A histidine on a helix of the target, a carboxymuconolactone decarboxylase-like domain-containing protein from Actinomycetota, offered a binder both a ring to pack against and groups for hydrogen bonding. The surrounding site combined a hydrophobic patch of phenylalanine, valine and proline with several arginines and a glutamate. The binder was a nanobody (VHH). Every structure and effect reported here came from a computed prediction of the interface, not from measurement.

Target sequence: MPSTSGSSRTGQQPSSAGPRIHPGGRRDVGLPVWALSQVAGVVTGTRAPHLFLTLGRHRKLFRGWLRFAGRLMPGGLLPRRETELVILRVAHLRGSRYEFEHHVRLGRRAGLGPADVRRVVEGPQAAGWGPRERLLLQTADRLLADRDLDDEAWAALRGTLDEREAIELCMLVGHYDMLATVLNTLRIQPDQPRRPPWSRRG

Starting nanobody: EVQLQASGGGLVQAGGSLRLSCAASRSNFGYLMDGWYRQAPGKQRELVASIISAGLIYYPDSVKGRFAISRDNAENTVYLQMNSLKPEDTAVYYCNTIEFGNKNFWGQGTQVTVSS

Co-folded model of the target and the binder:
């Protein structure tokens, strides 16, 4: 069942031509945030992420958020492949094209190929998941639908994840659910790909 | 809701080609993934091609190199070009689109029959 927020028009036609809050420039976000955003763009193969330049307008909040988010990705306990699978699933279910496309790019660095991304879109019942991967996706779906796990689902999770991993998974899902809301509400537009150097000759 | 209209099926000789089309009833800005599936009598439905809005395309080994999926965003239509058809490709073919938010839509099937 779709979430109560954004269910009818998620990732659909924007009501306006652009973002509700424009990405900030160097003066808006400050040099440290600006520089970090340039590096993040290089890592993802894009220009500076619109997410960073928009949230970076609120400098104190952005810094706190970045520290927290960094502990989930790339700094979490879960293997990066598993983290990216969960993020993609959350982005899909919460209708965040921005987050989905961003993590397709990052997922390639974690070894996710087209079949993996297809399976994430199909869901945990798709053929080809290993048991642990299926469990992670099932848990993510359940957390998004119910904002809880019943005792049976919890026991199944704890049969595979230790306490720290279980905490991290719950926080990862909740965090990317929250981020999808922010991205959608602010109409943050997809990031621009980086131009290849050879195209400059034309 | 999005309604999908699949067409282009028919009878063709082995080695021949067909192009299937799947037109969406309206602009689908929430589009995430299109797929073509097939189901032969007595068999389970199987994926034969998918295309994700980020440009990722997938084919199973059974059709790789023979089938090509594409999407025309201006026409809201997805295509399946089927070349070098074999009798084993005989099936009802279904198109499918998934929008963000796990909104799943299926078209009516179109029969493809490949004679030996």
């Amino acid at each position: 069942m779709p979430s109560t927020s954004g269910s009818s028009r998620t990732g659909q036609q924007p009501s306006s031509a652009g973002p509700r809050i424009h990405p900030g420039g160097r003066r808006d976000v400050g040099l440290p945030v600006w520089a970090l955003s340039q590096v993040a763009g290089v890592v993802t193969g894009t220009r500076a992420p619109h997410l960073f330049l928009t949230l970076g307008r609120h400098r104190k909040l952005f810094r706190g958020w970045l520290r927290f988010a960094g502990r989930l990705m790339p700094g979490g306990l879960l293997p990066r492949r598993e983290t990216e699978l969960v993020i993609l699933r959350v982005a899909h279910l919460r209708g965040s094209r921005y987050e989905f496309e961003h993590h397709v790019r990052l997922g390639r660095r974690a070894g996710l190929g087209p079949a993996d991304v297809r399976r994430v879109v199909e869901g945990p019942q798709a053929a080809g998941w290993g048991p642990r991967e299926r469990l992670l996706l099932q848990t993510a779906d359940r957390l998004l639908a119910d904002r809880d796990l019943d005792d049976e689902a919890w026991a199944a999770l704890r049969g595979t994840l230790d306490e720290r991993e279980a905490i991290e998974l719950c926080m990862l899902v909740g965090h990317y659910d929250m981020l999808a809301t922010v991205l959608n509400t602010l109409r943050i537009q997809p990031d621009q790909p980086r131009r290849p150097p050879w195209s400059r000759r034309g | 809701e999005v309604q999908l209209q699949a067409s282009g099926g028919g009878l063709v000789q082995a080695g021949g080609s067909l192009r299937l089309s799947c037109a969406a009833s309206r602009s689908n800005f929430g589009y995430l993934m299109d797929g073509w599936y097939r189901q032969a009598p007595g068999k389970q439905r199987e994926l034969v091609a998918s295309i994700i809005s980020a440009g990722l395309i997938y084919y199973p080994d059974s059709v790789k190199g023979r089938f090509a999926i594409s999407r025309d965003n201006a026409e809201n239509t997805v295509y399946l070009q089927m070349n070098s058809l074999k009798p084993e490709d005989t099936a009802v073919y279904y198109c499918n689109t998934i929008e963000f938010g796990n909104k799943n839509f299926w078209g009516q099937g179109t029969q493809v029959t490949v004679s030996s």

Residues were numbered sequentially along each chain, not by an antibody scheme. In the starting nanobody, Leu32 of CDR1 lay against target His92, Phe100 and Val121, while Ile52, Leu56 and Tyr58 of CDR2 lined the target helix from Pro114 to Arg118. In CDR3, the binder's own Phe100 met target His92, Gly95, Arg97 and Phe100.

Variant 1 combined Arg26Lys, Tyr31Pro, Ile52Leu and Ile57Asp and was predicted to bind more weakly than the start. Binder Tyr31 had made a backbone hydrogen bond to target Arg97, which proline only grazed. Leu52 kept the contact with target Val117, but binder Leu56 lost it. Proline restricts the backbone and may have suited CDR1 poorly. The starting design was retained.

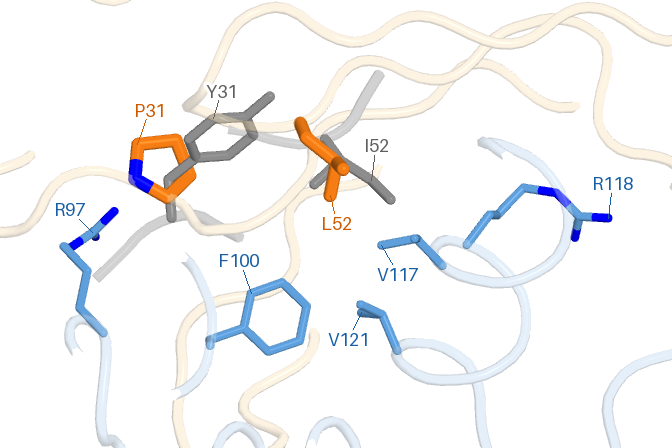
Ile52Leu and Tyr31Pro are shown with old side chains in gray, new ones in orange, and target residues, including Arg97 and Val117, in blue. Throughout, dashed lines are the polar contacts of just the one model drawn; some don't hold up in repeat predictions, and the text doesn't count them.

Variant 2 introduced Tyr58Asp, Lys103Ser and Asn104Gln, which together were expected to help. Tyr58 had rested on target Ala115 and Arg118; aspartate packed against Pro114 and Ala115 and formed a salt bridge with Arg118. Binder Asn102 also gained packing and a hydrogen bond with target His92. Since positions 103 and 104 made little or no contact, the charge pair was the likeliest contributor, although it was not tested alone. This became the best design so far.

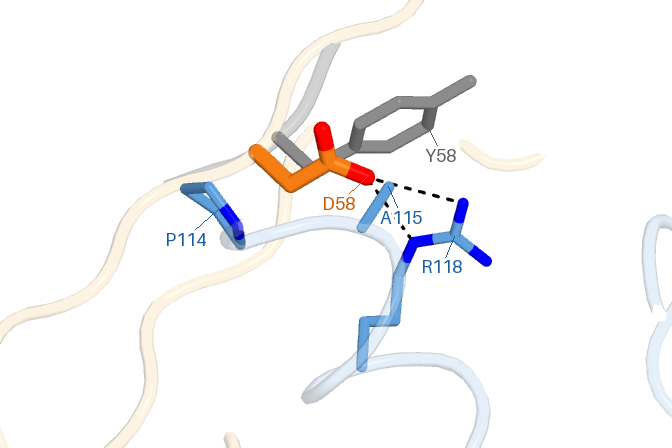
Tyr58Asp is shown beside target Pro114, Ala115 and Arg118.

Built on variant 2, variant 3 added Leu32Tyr, Ile57Phe, Glu99Gln and Phe100Ala and was predicted to bind more weakly. Tyr32 lost the leucine's contacts with target His92, Phe100 and Val121, and Ala100 reached only target Gly95. The nanobody shifted, and its Tyr31 and Ser53 lost their hydrogen bonds to target Arg97. New contacts from Tyr31 apparently did not compensate.

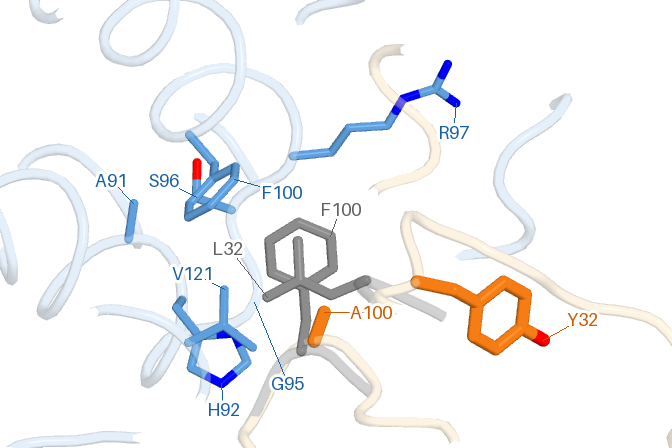
Phe100Ala and Leu32Tyr are shown with target His92, Gly95, Arg97, Phe100 and Val121.

Met33Thr, Ile52Leu, Ile57Thr and Asn102Gly, in variant 4, were expected to hurt greatly. The nanobody could not be placed reliably, so its new contacts were unknown. Met33 had covered target Arg118 and Val121, and Asn102 had engaged target His92 and Leu93; shortening both may have removed support from two loops at once.

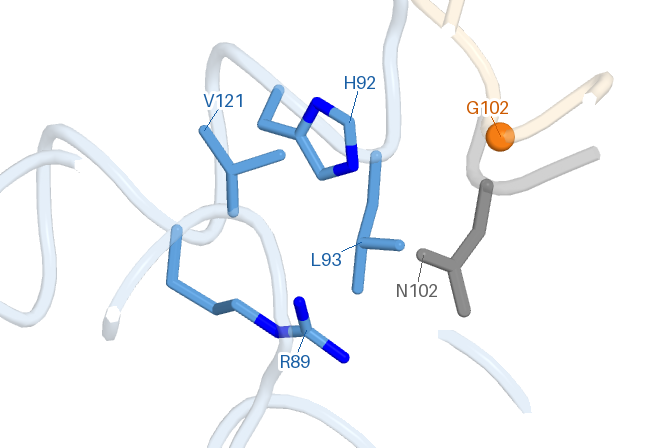
Asn102Gly is shown near target His92 and Leu93.

Variant 5, with Arg26Ser, Ala54Ser, Asn102Thr and Phe105Ile, was predicted to bind about as tightly as variant 2. Thr102 gave up the asparagine's hydrogen bond and packing at target His92, while Ser26 removed a positive charge near target Arg9 and binder Gly101 gained a backbone hydrogen bond to His92. Gains and losses may have cancelled, and the replacements were not kept.

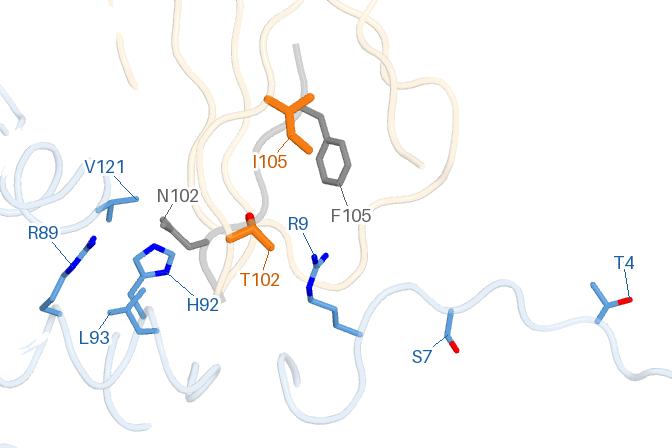
Asn102Thr and Phe105Ile are shown with target Arg9, His92 and Leu93.

For variant 6, carrying Leu32Phe, Leu56Trp and Glu99Phe, much weaker binding was predicted. Phe32 kept the leucine's partners, and Trp56 extended beyond target Val104, Pro114 and Val117 to Arg108, Leu112 and Gly113. However, the nanobody moved, breaking the hydrogen bonds from its Tyr31 and Ser53 to target Arg97. The added bulk may have enlarged one contact at the expense of the overall fit.

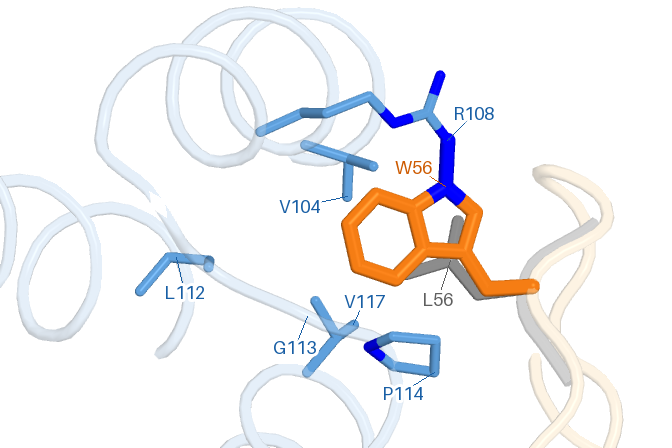
Leu56Trp is shown among target Val104, Arg108, Pro114 and Val117.

Variant 7 contained Phe29Val, Phe100Asn and Phe105Leu and was predicted to bind far more weakly. Val29 lost packing on target Gln13 and Pro14 and a backbone hydrogen bond to Arg97. Asn100 touched only target Gly95, and the binding position changed. Like alanine, asparagine seemed too small to span the surface that the ring had covered.

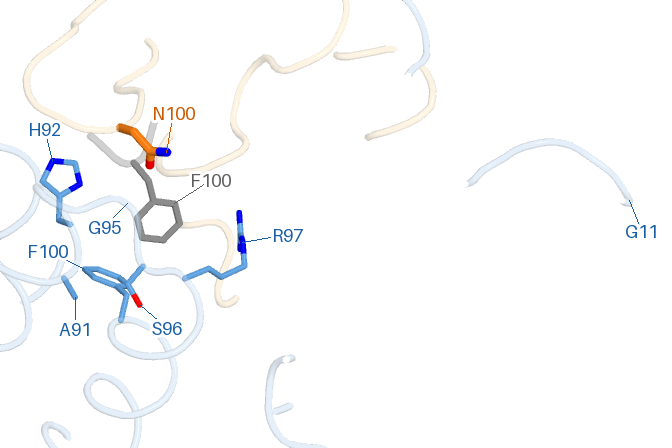
Phe100Asn is shown with target His92, Gly95, Arg97 and Phe100.

In variant 8, Ser50Gln, Ile52Glu and Phe100Tyr were expected to hurt severely. No dependable arrangement of the complex emerged. Ser50 had sat against target Arg118 and Ile52 against target Val117, so crowding or a charge on hydrophobic surface could have been responsible, as could the tyrosine's added hydroxyl.

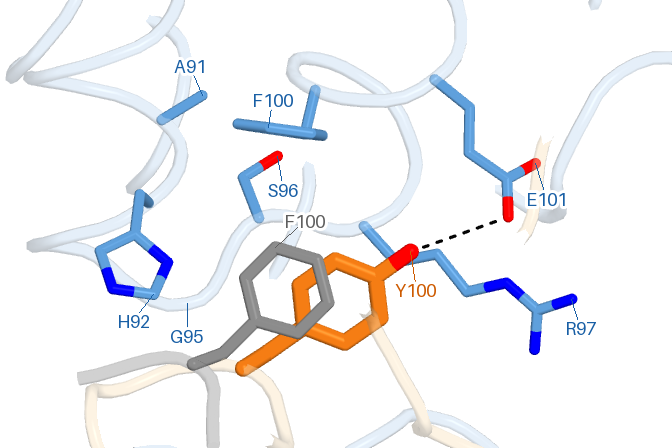
Phe100Tyr is shown near target His92, Arg97, Phe100 and Glu101.

Variant 9 brought together Ile52Leu, Leu56Pro, Glu99Asp and Phe105His and was predicted to bind much more weakly. Leu52 added a contact with target Phe100, but Pro56 no longer reached target Val117. CDR3 also lost some packing on target Ser96 and His92. Proline may have strained CDR2, though these modest changes did not fully explain so large an effect.

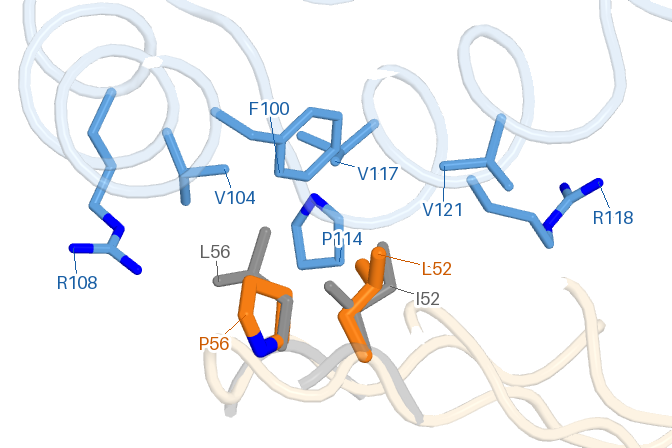
Leu56Pro and Ile52Leu are shown with target Phe100, Val104, Pro114 and Val117.

The replacements in variant 10, Leu32Phe, Ser50Thr, Ile52Val and Ile98Val, were expected to hurt greatly. Phe32 lost target Val121, while the other three kept their partners. Hydrogen bonds from binder Tyr37 to target Glu122 and from binder Ser53 to target Arg97 disappeared. Several conservative changes in shape may together have disturbed a closely fitted surface.

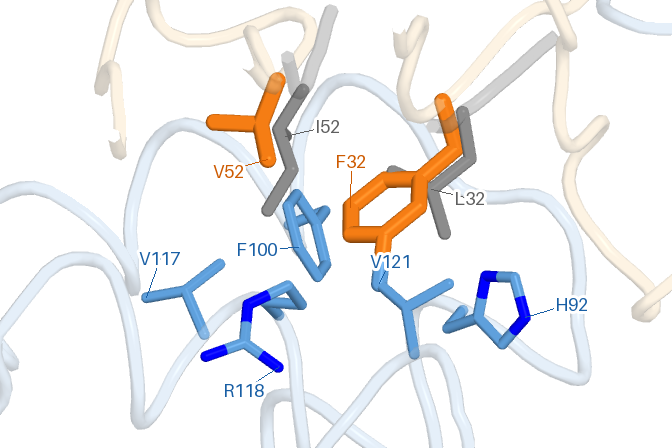
Leu32Phe and Ile52Val are shown against target His92, Phe100, Val117 and Val121.

With Ser53Gly, Ile57Lys and Gly101Asp, variant 11 was predicted to bind far more weakly. Its placement was too uncertain to assign contacts. Ser53Gly removed the hydroxyl available to target Arg97, and Gly101Asp put a side chain where the binder's backbone had bonded to that of target His92. Either could have mattered.

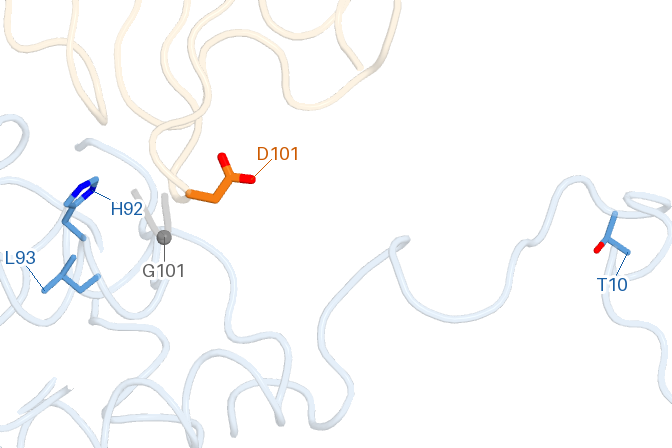
Gly101Asp is shown beside target Thr10, His92 and Leu93.

Variant 12 carried Met33Gln, Phe100Glu, Ser103Leu and Gln104His, a set expected to hurt severely. The complex could not be modelled with confidence. Met33 and binder Phe100 had supplied nonpolar packing around target Val121 and His92, respectively, for which polar side chains were plausibly poor substitutes. Variant 2 remained the best design so far.

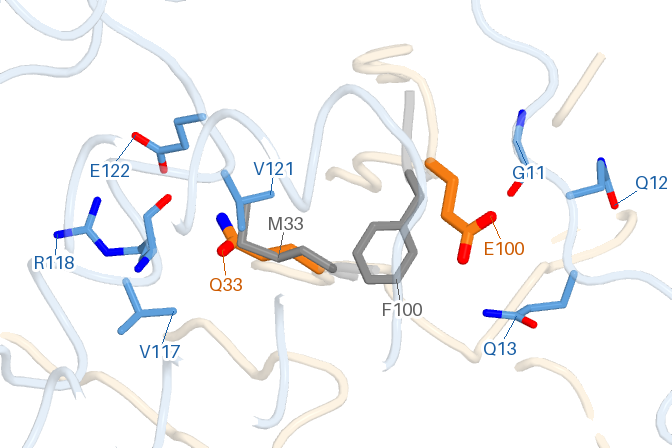
Phe100Glu and Met33Gln are shown with target Gln12, Arg118 and Val121.

Variant 13 introduced Ala54Leu, Gly55Asp, Glu99Ala and Phe100Trp and was predicted to bind more tightly. Trp100 retained packing on target His92, Gly95, Arg97 and Phe100. Asp55 came within marginal reach of target Arg108, Ala99 only brushed target His92, and Leu54 made no lasting contact. The nanobody shifted and lost the Tyr31 and Ser53 hydrogen bonds to target Arg97, suggesting that these were dispensable and did not alone explain earlier setbacks. The broader ring or the acid near Arg108 may have helped, but neither was isolated. All four replacements were carried forward.

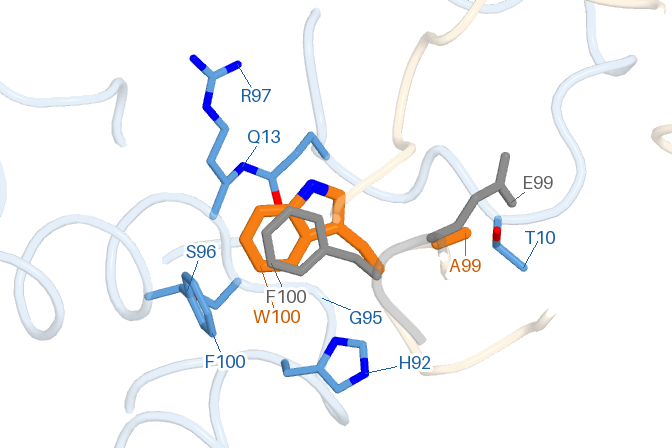
Phe100Trp and Glu99Ala are shown with target His92, Gly95, Arg97 and Phe100.

Arg26Ser, Gly101Ala and Ser103Gly gave variant 14, predicted to bind much more weakly than variant 13. Ala101 preserved the backbone hydrogen bond with target His92, and the other two positions had made little or no contact. Yet the nanobody moved: its Ser50 and Asp58 lost packing on target Arg118, and its Asn102 on His92, despite new contacts from Ile52 and Leu54. Relocating a glycine may have altered the preferred shape of CDR3.

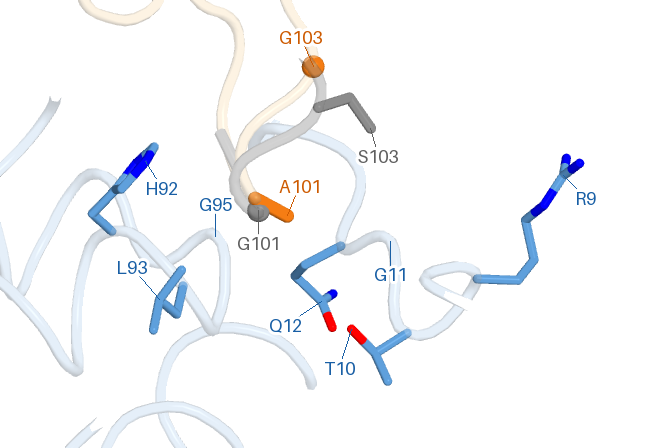
Gly101Ala and Ser103Gly are shown near target Arg9, His92 and Leu93.

In variant 15, Phe29Pro, Leu56Val and Gly101Asp were expected to hurt. Asp101 lay against target Gln12 and lacked the backbone bond to His92, the shorter Val56 missed target Val104, and position 29 stayed peripheral. The repositioned nanobody gained contacts through Ile52 and Ser53 but lost those of Tyr37, Ser50 and Ile98 with target Glu122, Arg118 and Val121, apparently an unfavorable exchange.

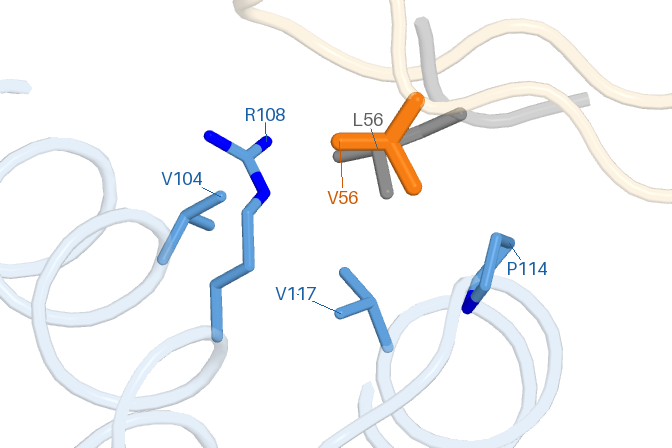
Leu56Val is shown with target Val104, Arg108, Pro114 and Val117.

Variant 16 combined Leu32Glu, Asp55Ser and Ile98Val and was predicted to bind more weakly than variant 13. Glu32 formed a hydrogen bond to target His92 but left target Phe100, Val98 scarcely reached target Val121, and Ser55 had no stable partner. As the nanobody shifted, its Trp100 and Gly101 lost their hold on His92, and its Tyr37 on target Glu122. The new polar contact probably did not repay the lost packing.

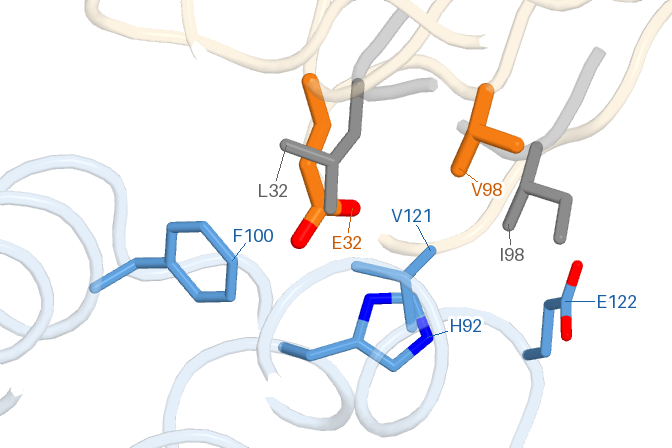
Leu32Glu and Ile98Val are shown with target His92, Phe100, Val121 and Glu122.

Variant 13 was the best design overall and was predicted to bind far more tightly than the start. It carried Ala54Leu, Gly55Asp, Tyr58Asp, Glu99Ala, Phe100Trp, Lys103Ser and Asn104Gln, and its interface was modelled with confidence.

Final nanobody: EVQLQASGGGLVQAGGSLRLSCAASRSNFGYLMDGWYRQAPGKQRELVASIISLDLIDYPDSVKGRFAISRDNAENTVYLQMNSLKPEDTAVYYCNTIAWGNSQFWGQGTQVTVSS

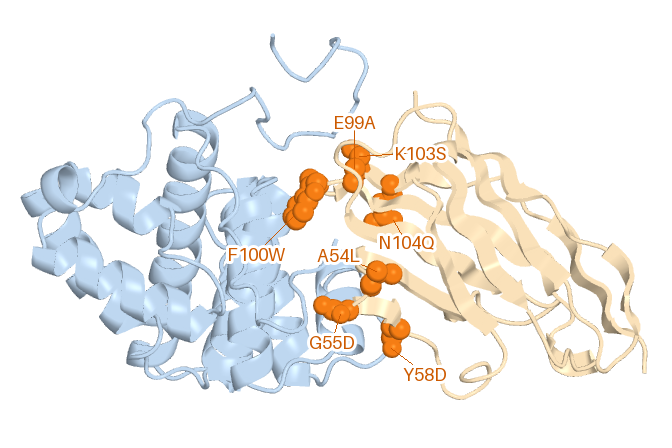
The whole final complex is shown with the target in pale blue, the binder in pale orange, and side chains that differ from the start as orange spheres.

The predictions favored a binder that surrounded target His92 with a large aromatic side chain at position 100 (tryptophan in the best design), leucine at 32 and glycine at 101; the hydrogen bond from binder Asn102 appeared more expendable. Along target Pro114 to Glu122, they favored nonpolar packing from binder Met33, Leu47, Ile52, Leu56 and Ile98, a small Ser50, a hydrogen bond from Tyr37, and an acid at 58 to pair with target Arg118. They disfavored variants with small or polar residues at 100 (including the one with tyrosine), any tested side chain at 101, polar or reshaped residues at 32, 33 and 52, a bulkier or shorter residue at 56, or prolines in CDR1 and CDR2. Because replacements always came in groups, each preference remained an inference from combinations.